# An antibody Fv against a peptidoglycan-binding domain

The target was a peptidoglycan-binding domain-containing protein from Streptosporangiaceae, possibly just one domain of the full protein.

Target sequence: MKAGAPRPGGGTSPATGGQVPAFPGRLLKYPPITRGDDVRRWQKQAKALGYQLNVDGAYGPASRAVCRKIQRAAGLGDDGIVGKLTWRATFAAKPK

Starting Fv, heavy and light chains: VH: EVKLQQSGAELVKPGASVKLSCTASGFTITDGFIHWVKQRPGQGLEWIGRIDPVDGDTKYDPKFQGKATITVDMYSNIAYLRLTSLTSEDTAVYYCGRSISSTGDNLWGAGTTVTVSS VL: DIELTQSPSSVPVTLGESVSISCRSSTSALNSFGFILLYWFLQRPGQSPQLLIYYASDRASGVSDRFSGSGSGTDFTLRISRVEAGDFGVYYCLQDRNGYITFGSGTKLEIK

This is the structural model for those sequences.
């Protein structure tokens, strides 16, 4: 198996922890509620960053609100949808 | 098939109002922001504004404040652009587009021509 | 108050040639988190815009690798390799600043 591709350069780099997990290839969004282990992984990271959020694998209104806060902090459009760049921003950010 | 279906051409008189529609087909209108863009004959693209279909929140370019109103009916999967106090300056093609800010996914309607004729 | 100035305003190109199009922003497109919210669109005659490049350098789904975007800060370039008949039209850059969208002035790519 080949080693994964290097992280894209530029901007703020993560200072701690491991690699940014691969983006799951689907949007995490509400409505309707997106469910799955990828949602749970994102929620776990958002909680580690200090956001109040249940890690329940269900991307609902609370997840959307937290996503928008993460997006605003990262200077992204705050549509509450976790795509490739929001995923990257969430996992590249330093835990509190 | 995933598309944005825009309403048909409008021929309107100065001073009137018009309401253009943009219907999401093959996806739910809440899957991203809906933008409206104006293009006058032979001119470039001008951003009018966008709406978050989930909560109705809007942003407008300052030059369109008071001219344009963007709304959505998420039950019918339709976004609207209302233009008021029409003048010849409003003669243009109006495009709706969906954007998902964190992926660059982008979908455009075919445009609606509005002709303001005195 | 953002201005996006594109140059040249028009460029005649022979099929198979390569061409570069410039976009200069009055305000840096790089945000404090290191994202570059700059985009390139193609509008073919009589058609709606088509996204080519997002975040300065990422190709949109289905876009040929003949298109590449580069640049940072205020200066950005779209390069088109081996120009094909479907590449003619007007190219726009676009900047998203705090949710407000600004389109560039446009660069018309014409057959020579």
């Amino acid at each position: 198996m080949k080693a994964g591709a290097p992280r894209p350069g530029g901007g703020t780099s993560p200072a701690t922890g491991g690699q940014v997990p691969a983006f799951p290839g689907r949007l995490l969004k509400y409505p309707p509620i997106t469910r799955g282990d990828d949602v749970r992984r994102w929620q776990k990271q958002a909680k580690a960053l200090g956001y109040q959020l249940n890690v329940d694998g269900a991307y609902g209104p609370a997840s959307r609100a937290v996503c928008r806060k993460i997006q605003r902090a990262a200077g992204l459009g705050d549509d509450g949808i976790v795509g490739k760049l929001t995923w990257r921003a969430t996992f590249a950010a330093k835990p509190k | 098939e995933v598309k944005l279906q825009q309403s048909g051409a409008e021929l309107v008189k100065p001073g009137a109002s018009v309401k253009l529609s943009c219907t999401a087909s093959g996806f739910t209108i809440t899957d991203g922001f809906i933008h409206w863009v104006k293009q006058r004959p032979g001119q470039g693209l001008e951003w009018i504004g966008r709406i978050d279909p989930v909560d109705g929140d809007t942003k407008y370019d300052p030059k369109f404040q008071g001219k344009a109103t963007i709304t959505v009916d998420m039950y019918s999967n339709i976004a609207y652009l209302r233009l008021t106090s029409l003048t010849s300056e409003d003669t243009a093609v109006y495009y709706c587009g969906r954007s998902i800010s964190s992926t660059g996914d982008n979908l455009w309607g075919a445009g609606t021509t509005v002709t303001v004729s005195s | 108050d953002i201005e996006l100035t594109q140059s040249p305003s028009s460029v005649p190109v022979t099929l198979g040639e390569s061409v570069s199009i410039s976009c200069r922003s009055s305000t840096s497109a790089l945000n404090s988190f290191g994202f570059i919210l700059l985009y390139w669109f193609l509008q073919r005659p009589g058609q709606s815009p088509q996204l080519l490049i997002y975040y300065a350098s990422d190709r949109a789904s289905g876009v040929s690798d003949r298109f590449s975007g580069s640049g940072s800060g205020t200066d950005f370039t779209l390069r088109i390799s081996r120009v094909e008949a479907g590449d003619f039209g007007v190219y726009y850059c676009l900047q998203d600043r705090n949710g407000y969208i600004t389109f560039g002035s446009g660069t018309k790519l014409e057959i020579k």

Residues are numbered sequentially along each chain, not by an antibody numbering scheme. All structures and binding changes came from computer prediction, with nothing measured in the lab.

The site had a basic side, where target K29, R64 and R68 lay near P31 and faced heavy CDR1 and CDR2. Heavy CDR3 ran along the target loop from G77 to G83, which carries the acidic D78 and D79 and leads into a helix beginning around K84. The light chain covered a hydrophobic patch formed by target A74, L76, L85 and A89.

Each step mutated the reference, meaning the best design so far, and was compared with it.

## The heavy loops and the hydrophobic patch

Step 1 combined heavy V54L and heavy T103S. The valine rested against target P31 and R64, while the threonine only grazed target L27, G83 and K84. The variant ranked worse and was dropped. It could not be placed reliably on the target, so its contacts were unknown, and the loss could not be assigned to either mutation.

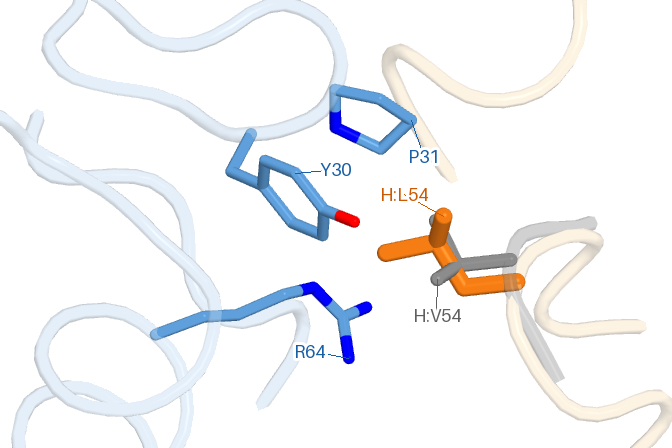
Heavy V54L beside target Y30, P31 and R64, with the variant laid onto the earlier pose; in the close-ups the old side chain is gray, the new one orange and the target blue. These views use one predicted model apiece and draw its polar contacts as dashes; a bond that most other predictions lack is treated as absent in the text.

Step 2 made heavy S101D. The serine lay against target G77 and hydrogen-bonded to its backbone and to target D79. The mutation was predicted to diminish binding greatly and was not kept. No trustworthy pose emerged, but the chemistry suggested a cause: a carboxylate would be repelled by D79 and could not donate a hydrogen bond as the hydroxyl could.

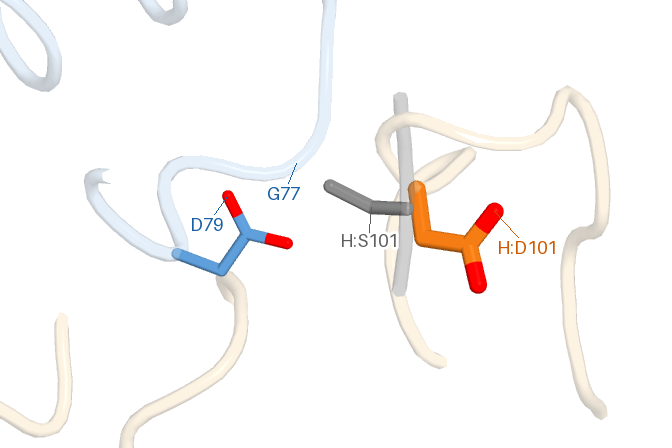
Heavy S101D with target G77 and D79.

Step 3 tried light F35L, replacing a ring that sat on target L76, L85 and A89. The ranking was essentially unchanged, and the reference stayed. The Fv moved, and the leucine reached only L85. A smaller hydrophobic side chain apparently sufficed here, although the contacts did not explain why the lost packing cost so little.

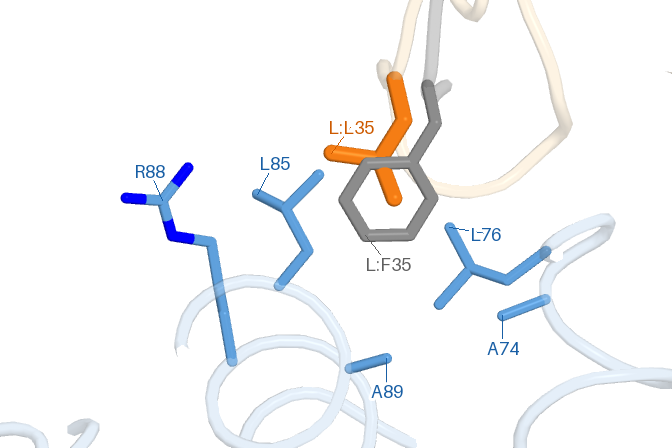
Light F35L with target A74, L76, L85, R88 and A89.

Step 4 made heavy V54G, removing the side chain that met target P31 and R64. This was expected to hurt binding, and the valine was retained. The variant's position on the target was uncertain. Glycine presumably gave up the nonpolar contact with the proline ring and the arginine stem, and may also have loosened the loop.

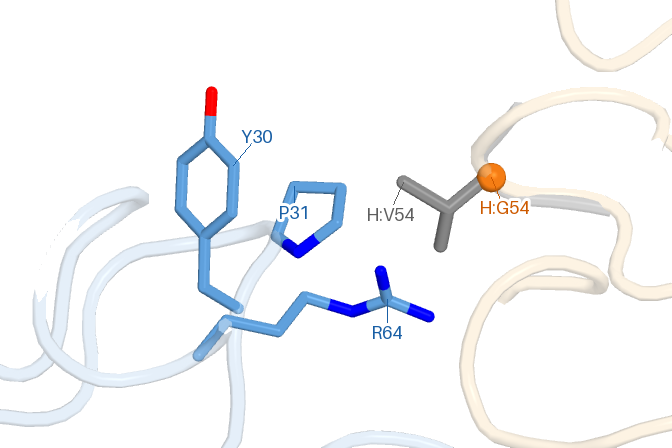
Heavy V54G with target Y30, P31 and R64, the variant laid onto the earlier pose.

## Light CDR3 and heavy CDR2

Step 5 introduced light N98G at a position with no consistent target contact. The modelled interface improved, and this variant became the reference. The Fv settled into a different pose, with the glycine just brushing target G75. So faint a contact hardly accounted for the gain. Removing the side chain may instead have let light CDR3 bend or approach the target more comfortably.

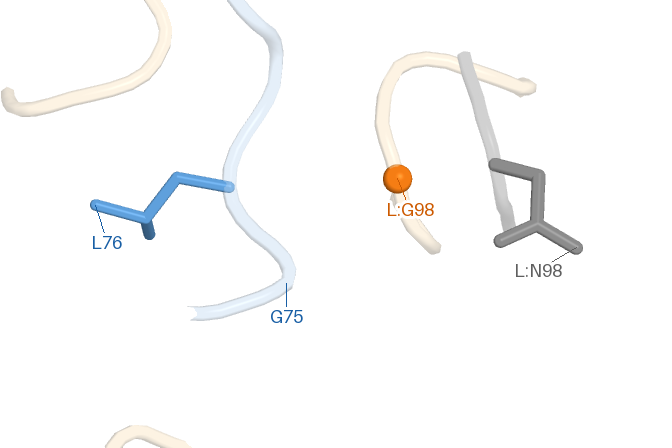
Light N98G with target G75 and L76.

Step 6 paired heavy V54L with light G99S. The valine contacted target P31 and R64, and the glycine skimmed target G77. The pair ranked far worse and was discarded. In the altered pose, the leucine only grazed target R68 and the new serine had no stable contact. Heavy I100 also left target I81, and heavy S101 lost both its packing and its hydrogen bond with target G77. The disturbance thus reached heavy CDR3, though either mutation could have caused it.

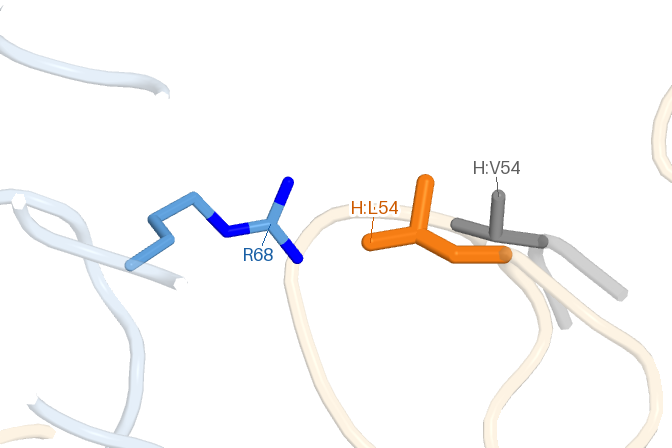
Heavy V54L with target R68, the old binder laid onto the new pose.

## The helix start and the arginines

Step 7 made heavy S102N and light F35P. The serine hydrogen-bonded to the backbone of target I81 and G83, shared a main-chain hydrogen bond with L85, and lay against G83, L85 and T86. In this reference the phenylalanine covered target L76, L85 and R88. The variant was predicted to bind more weakly and was set aside.

The asparagine kept the bond to I81 and added one to T86, but lost the serine's other contacts. The proline held L76 and L85 without reaching R88, and light F33 slipped off target A93 as the Fv moved. A poorer fit at the helix start or a proline-distorted light CDR1 could each have been responsible.

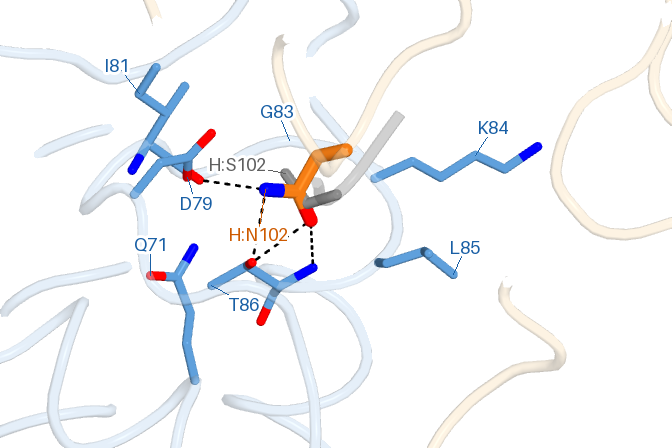
Heavy S102N with target Q71, D79, I81 and G83 through T86.

Step 8 combined heavy D52W and light G98M. The aspartate formed salt bridges with target R64 and R68, and the glycine lightly met target G75. The modelled interface deteriorated sharply, so neither mutation was kept.

The tryptophan leaned on target R68 and D79, while the methionine made only glancing contact with target R72 and G75. In the new pose light F33 gained target A73, but heavy T30, I100 and S101 lost their packing against target P31, I81 and G77, respectively. Trading the salt bridges for a bulky neutral ring was a plausible cause, though restoring a side chain at light 98 may also have contributed.

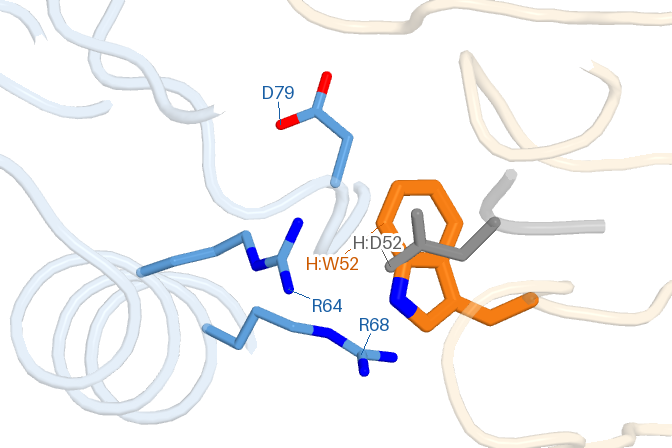
Heavy D52W with target R64, R68 and D79.

Step 9 made heavy S102D and light F33M. The serine was bonded to the backbone of target I81, G83 and L85, and the phenylalanine spread across target A74, A89, A92 and A93. Together the mutations were predicted to boost binding greatly, and both entered the reference.

The aspartate hydrogen-bonded to the backbone of G83 and T86 and to the T86 side chain, while fitting against G83, L85 and T86. The methionine kept only A74 and A89. As the pose adjusted, heavy T103 came to rest on target L27 and light N31 gained a hydrogen bond to the target G75 backbone, while heavy S101 lost its side-chain bond to target D79. A carboxylate suits the start of a helix, where backbone NH groups lack partners, so the aspartate offered an attractive explanation. Neither mutation was tested alone, however, and the flexible methionine may have helped the Fv settle.

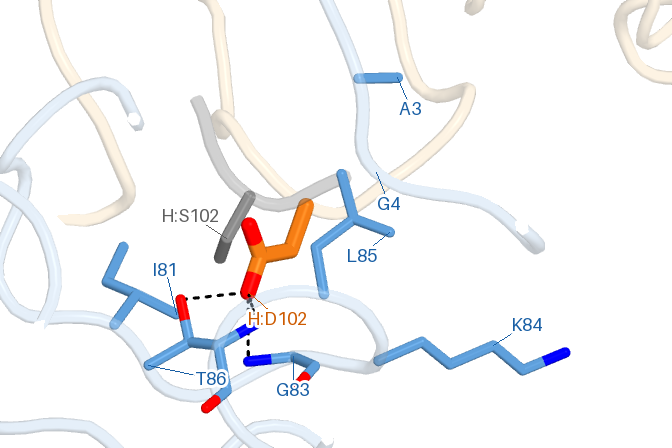
Heavy S102D with target A3, G4, I81 and G83 through T86, the old binder laid onto the new pose.

## Around target K29 and P31

Step 10 tested heavy D31N, at an aspartate that formed a salt bridge with target K29. Predicted binding stayed about level, and the reference was unchanged. The Fv shifted, and the asparagine lay against K29 and hydrogen-bonded to it. A neutral polar partner seemed able to stand in for the charge.

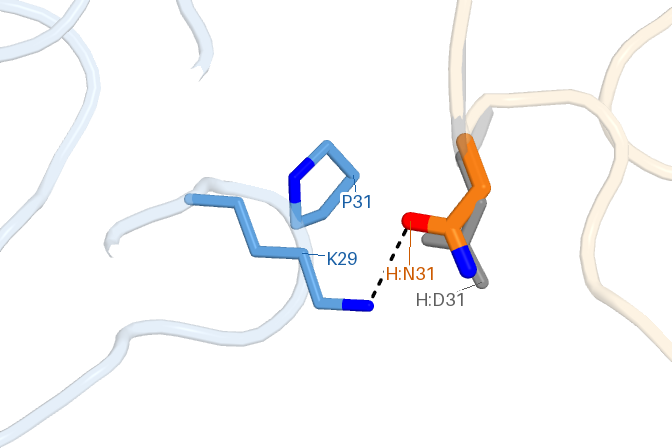
Heavy D31N with target K29 and P31.

Step 11 joined heavy D31N to heavy V54L, changing both the partner of target K29 and the residue against target P31 and R64. This combination ranked worse and was not adopted. With the Fv repositioned, the leucine touched target Y30 as well as P31 and R64, but the asparagine now only skimmed target K29, P31 and I81. Since D31N alone had been neutral, suspicion fell on the leucine.

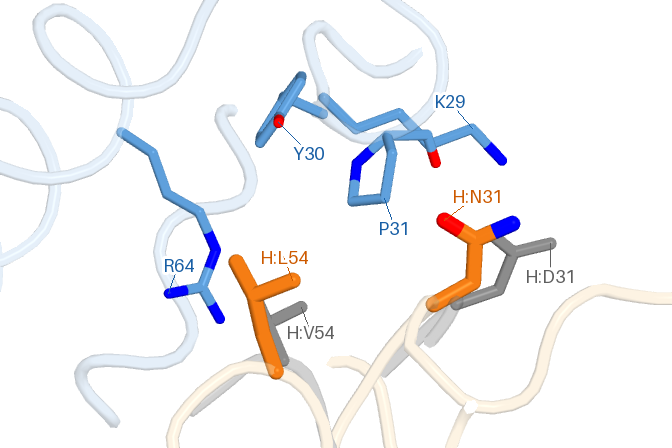
Heavy V54L and heavy D31N with target K29, Y30, P31 and R64.

Step 12 made heavy V54L alone, again replacing the valine beside target P31 and R64. The variant was predicted to bind much more weakly and was dropped. The leucine again added Y30, but the pose changed: heavy T103 lost target L27, while heavy S101 regained its bond to target D79. Touching more of the target was therefore no guarantee of a better prediction. Given the result with glycine, the compact, branched valine probably filled this space without pushing the other loops out of place.

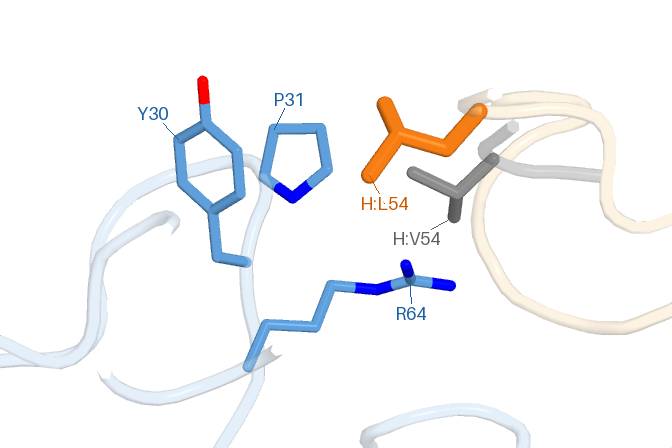
Heavy V54L with target Y30, P31 and R64.

Step 13 combined heavy V54L, at the target P31 and R64 contact, with light L30V, where the leucine had no lasting target contact. The design ranked far worse, leaving the reference in place. Heavy L54 met target Y30, P31 and R64, light V30 found no steady partner, and light M33 lost target A89. The outcome resembled that of V54L alone, so it revealed little about light 30.

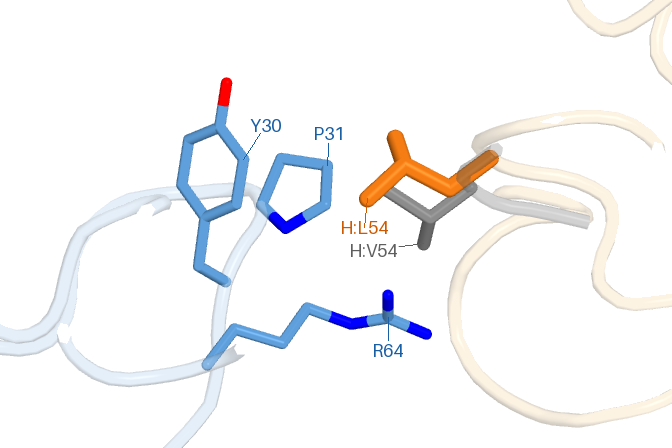
Heavy V54L with target Y30, P31 and R64.

Step 14 applied heavy V54L and light G99S to the current reference, in which the valine still met target P31 and R64 but the glycine had no regular contact. The pair was expected to hurt binding and was not carried forward. The Fv moved, the leucine lay against Y30, P31 and R64, and the serine gained no steady contact. The penalty was milder than with V54L alone, for reasons the contacts did not show.

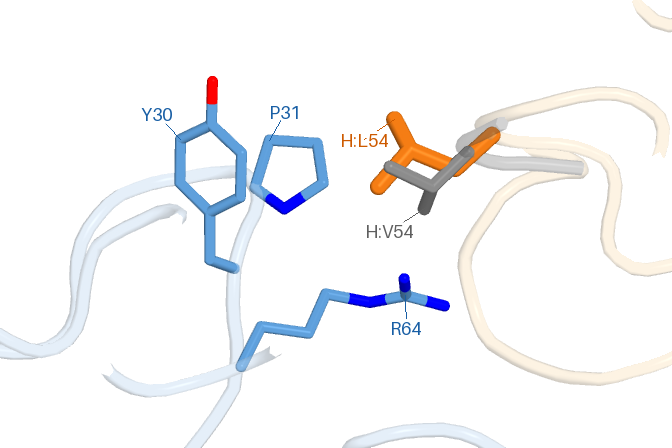
Heavy V54L with target Y30, P31 and R64.

## Heavy CDR3 against target G83 to T86

Step 15 made heavy D102N and heavy T103L. The aspartate hydrogen-bonded to target G83 and T86 and fitted against them and L85, while the threonine contacted target L27. The modelled interface deteriorated, and the reference stood. In the shifted pose the leucine kept L27 and heavy S101 recovered its bond to target D79, but the asparagine merely rested on L85. The lost hydrogen bonds were a likely cause, although T103L could not be excluded.

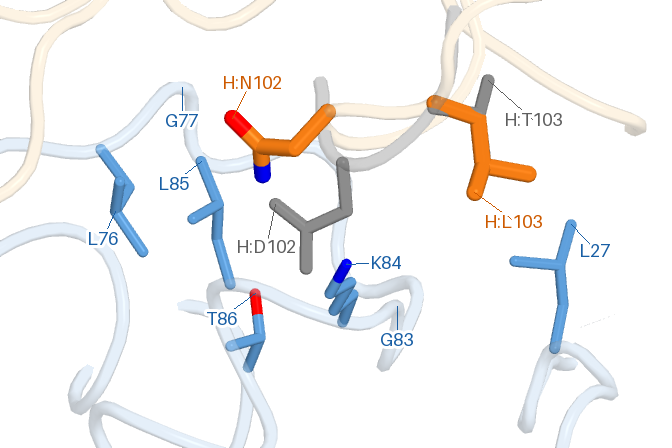
Heavy D102N and heavy T103L with target L27, L76, G77 and G83 through T86.

Step 16 paired heavy D102N, again at the target G83 and T86 bonds, with light I36S, where the isoleucine made no steady contact. These mutations were predicted to diminish binding and were discarded. The Fv moved, leaving the asparagine against target L76 and L85 without the hydrogen bonds. Light S36 found no stable partner, and light F35 lost target A89. Seeing the same bonds vanish in both D102N variants supported a role for the carboxylate, although each carried a second mutation.

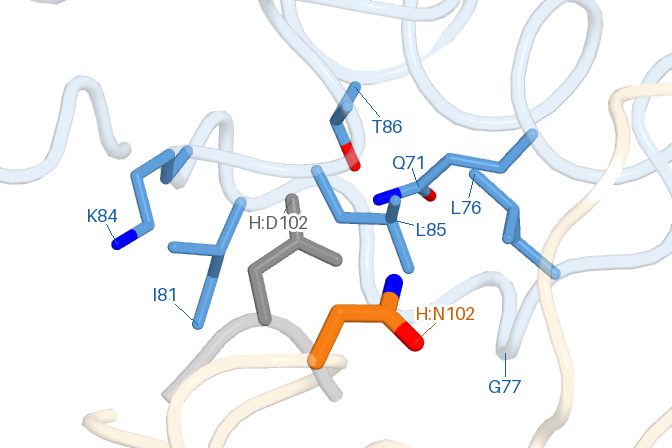
Heavy D102N with target Q71, L76, G77, I81, K84, L85 and T86.

## What this target wants from a binder

The best design came from step 9 and carried light N98G, heavy S102D and light F33M. It ranked far better than the start, and its interface was predicted with confidence.

Final Fv: VH: EVKLQQSGAELVKPGASVKLSCTASGFTITDGFIHWVKQRPGQGLEWIGRIDPVDGDTKYDPKFQGKATITVDMYSNIAYLRLTSLTSEDTAVYYCGRSISDTGDNLWGAGTTVTVSS VL: DIELTQSPSSVPVTLGESVSISCRSSTSALNSMGFILLYWFLQRPGQSPQLLIYYASDRASGVSDRFSGSGSGTDFTLRISRVEAGDFGVYYCLQDRGGYITFGSGTKLEIK

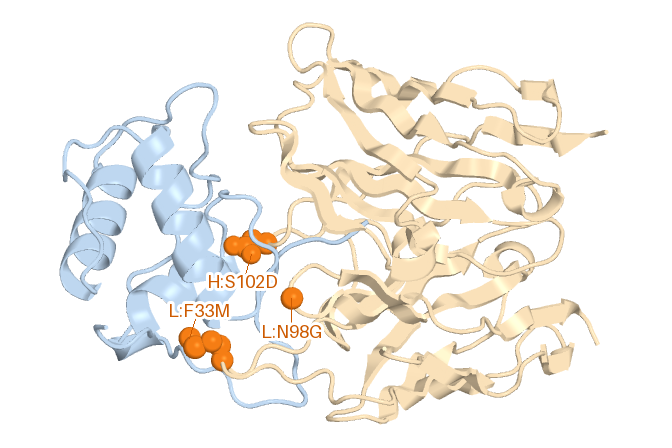
The whole final complex, with the target pale blue, the binder pale orange and the side chains that differ from the start as orange spheres.

On the basic side, the predictions favored acidic partners: heavy D52 paired with target R64 and R68, and heavy D55 and D57 also met R68. Heavy 31 accepted either aspartate or asparagine opposite target K29. Heavy 54, against target P31 and R64, did best as valine.

Along the central loop, the predictions favored a small neutral hydroxyl at heavy 101, beside target G77 and D79, and aspartate at heavy 102, by the helix start, where it arrived together with light M33. Heavy F33 covered target D78 and D79, heavy R50 paired with D78 despite lying near target R68, and heavy I100 and T103 supplied packing around target L27 and I81.

The hydrophobic patch was matched by light M33, F35, L37 and Y55, with leucine tolerated at light 35 when tested on the starting design. Light N31 bonded to the backbone of target A74 and G75, and glycine was preferred over asparagine at light 98.

The predictions argued most directly against a negative charge at heavy 101 and against leucine or glycine at heavy 54. Tryptophan at heavy 52, asparagine at heavy 102, proline at light 35, methionine at light 98 and serine at light 99 also appeared only in poorer designs, but always alongside another mutation, so those warnings were less certain.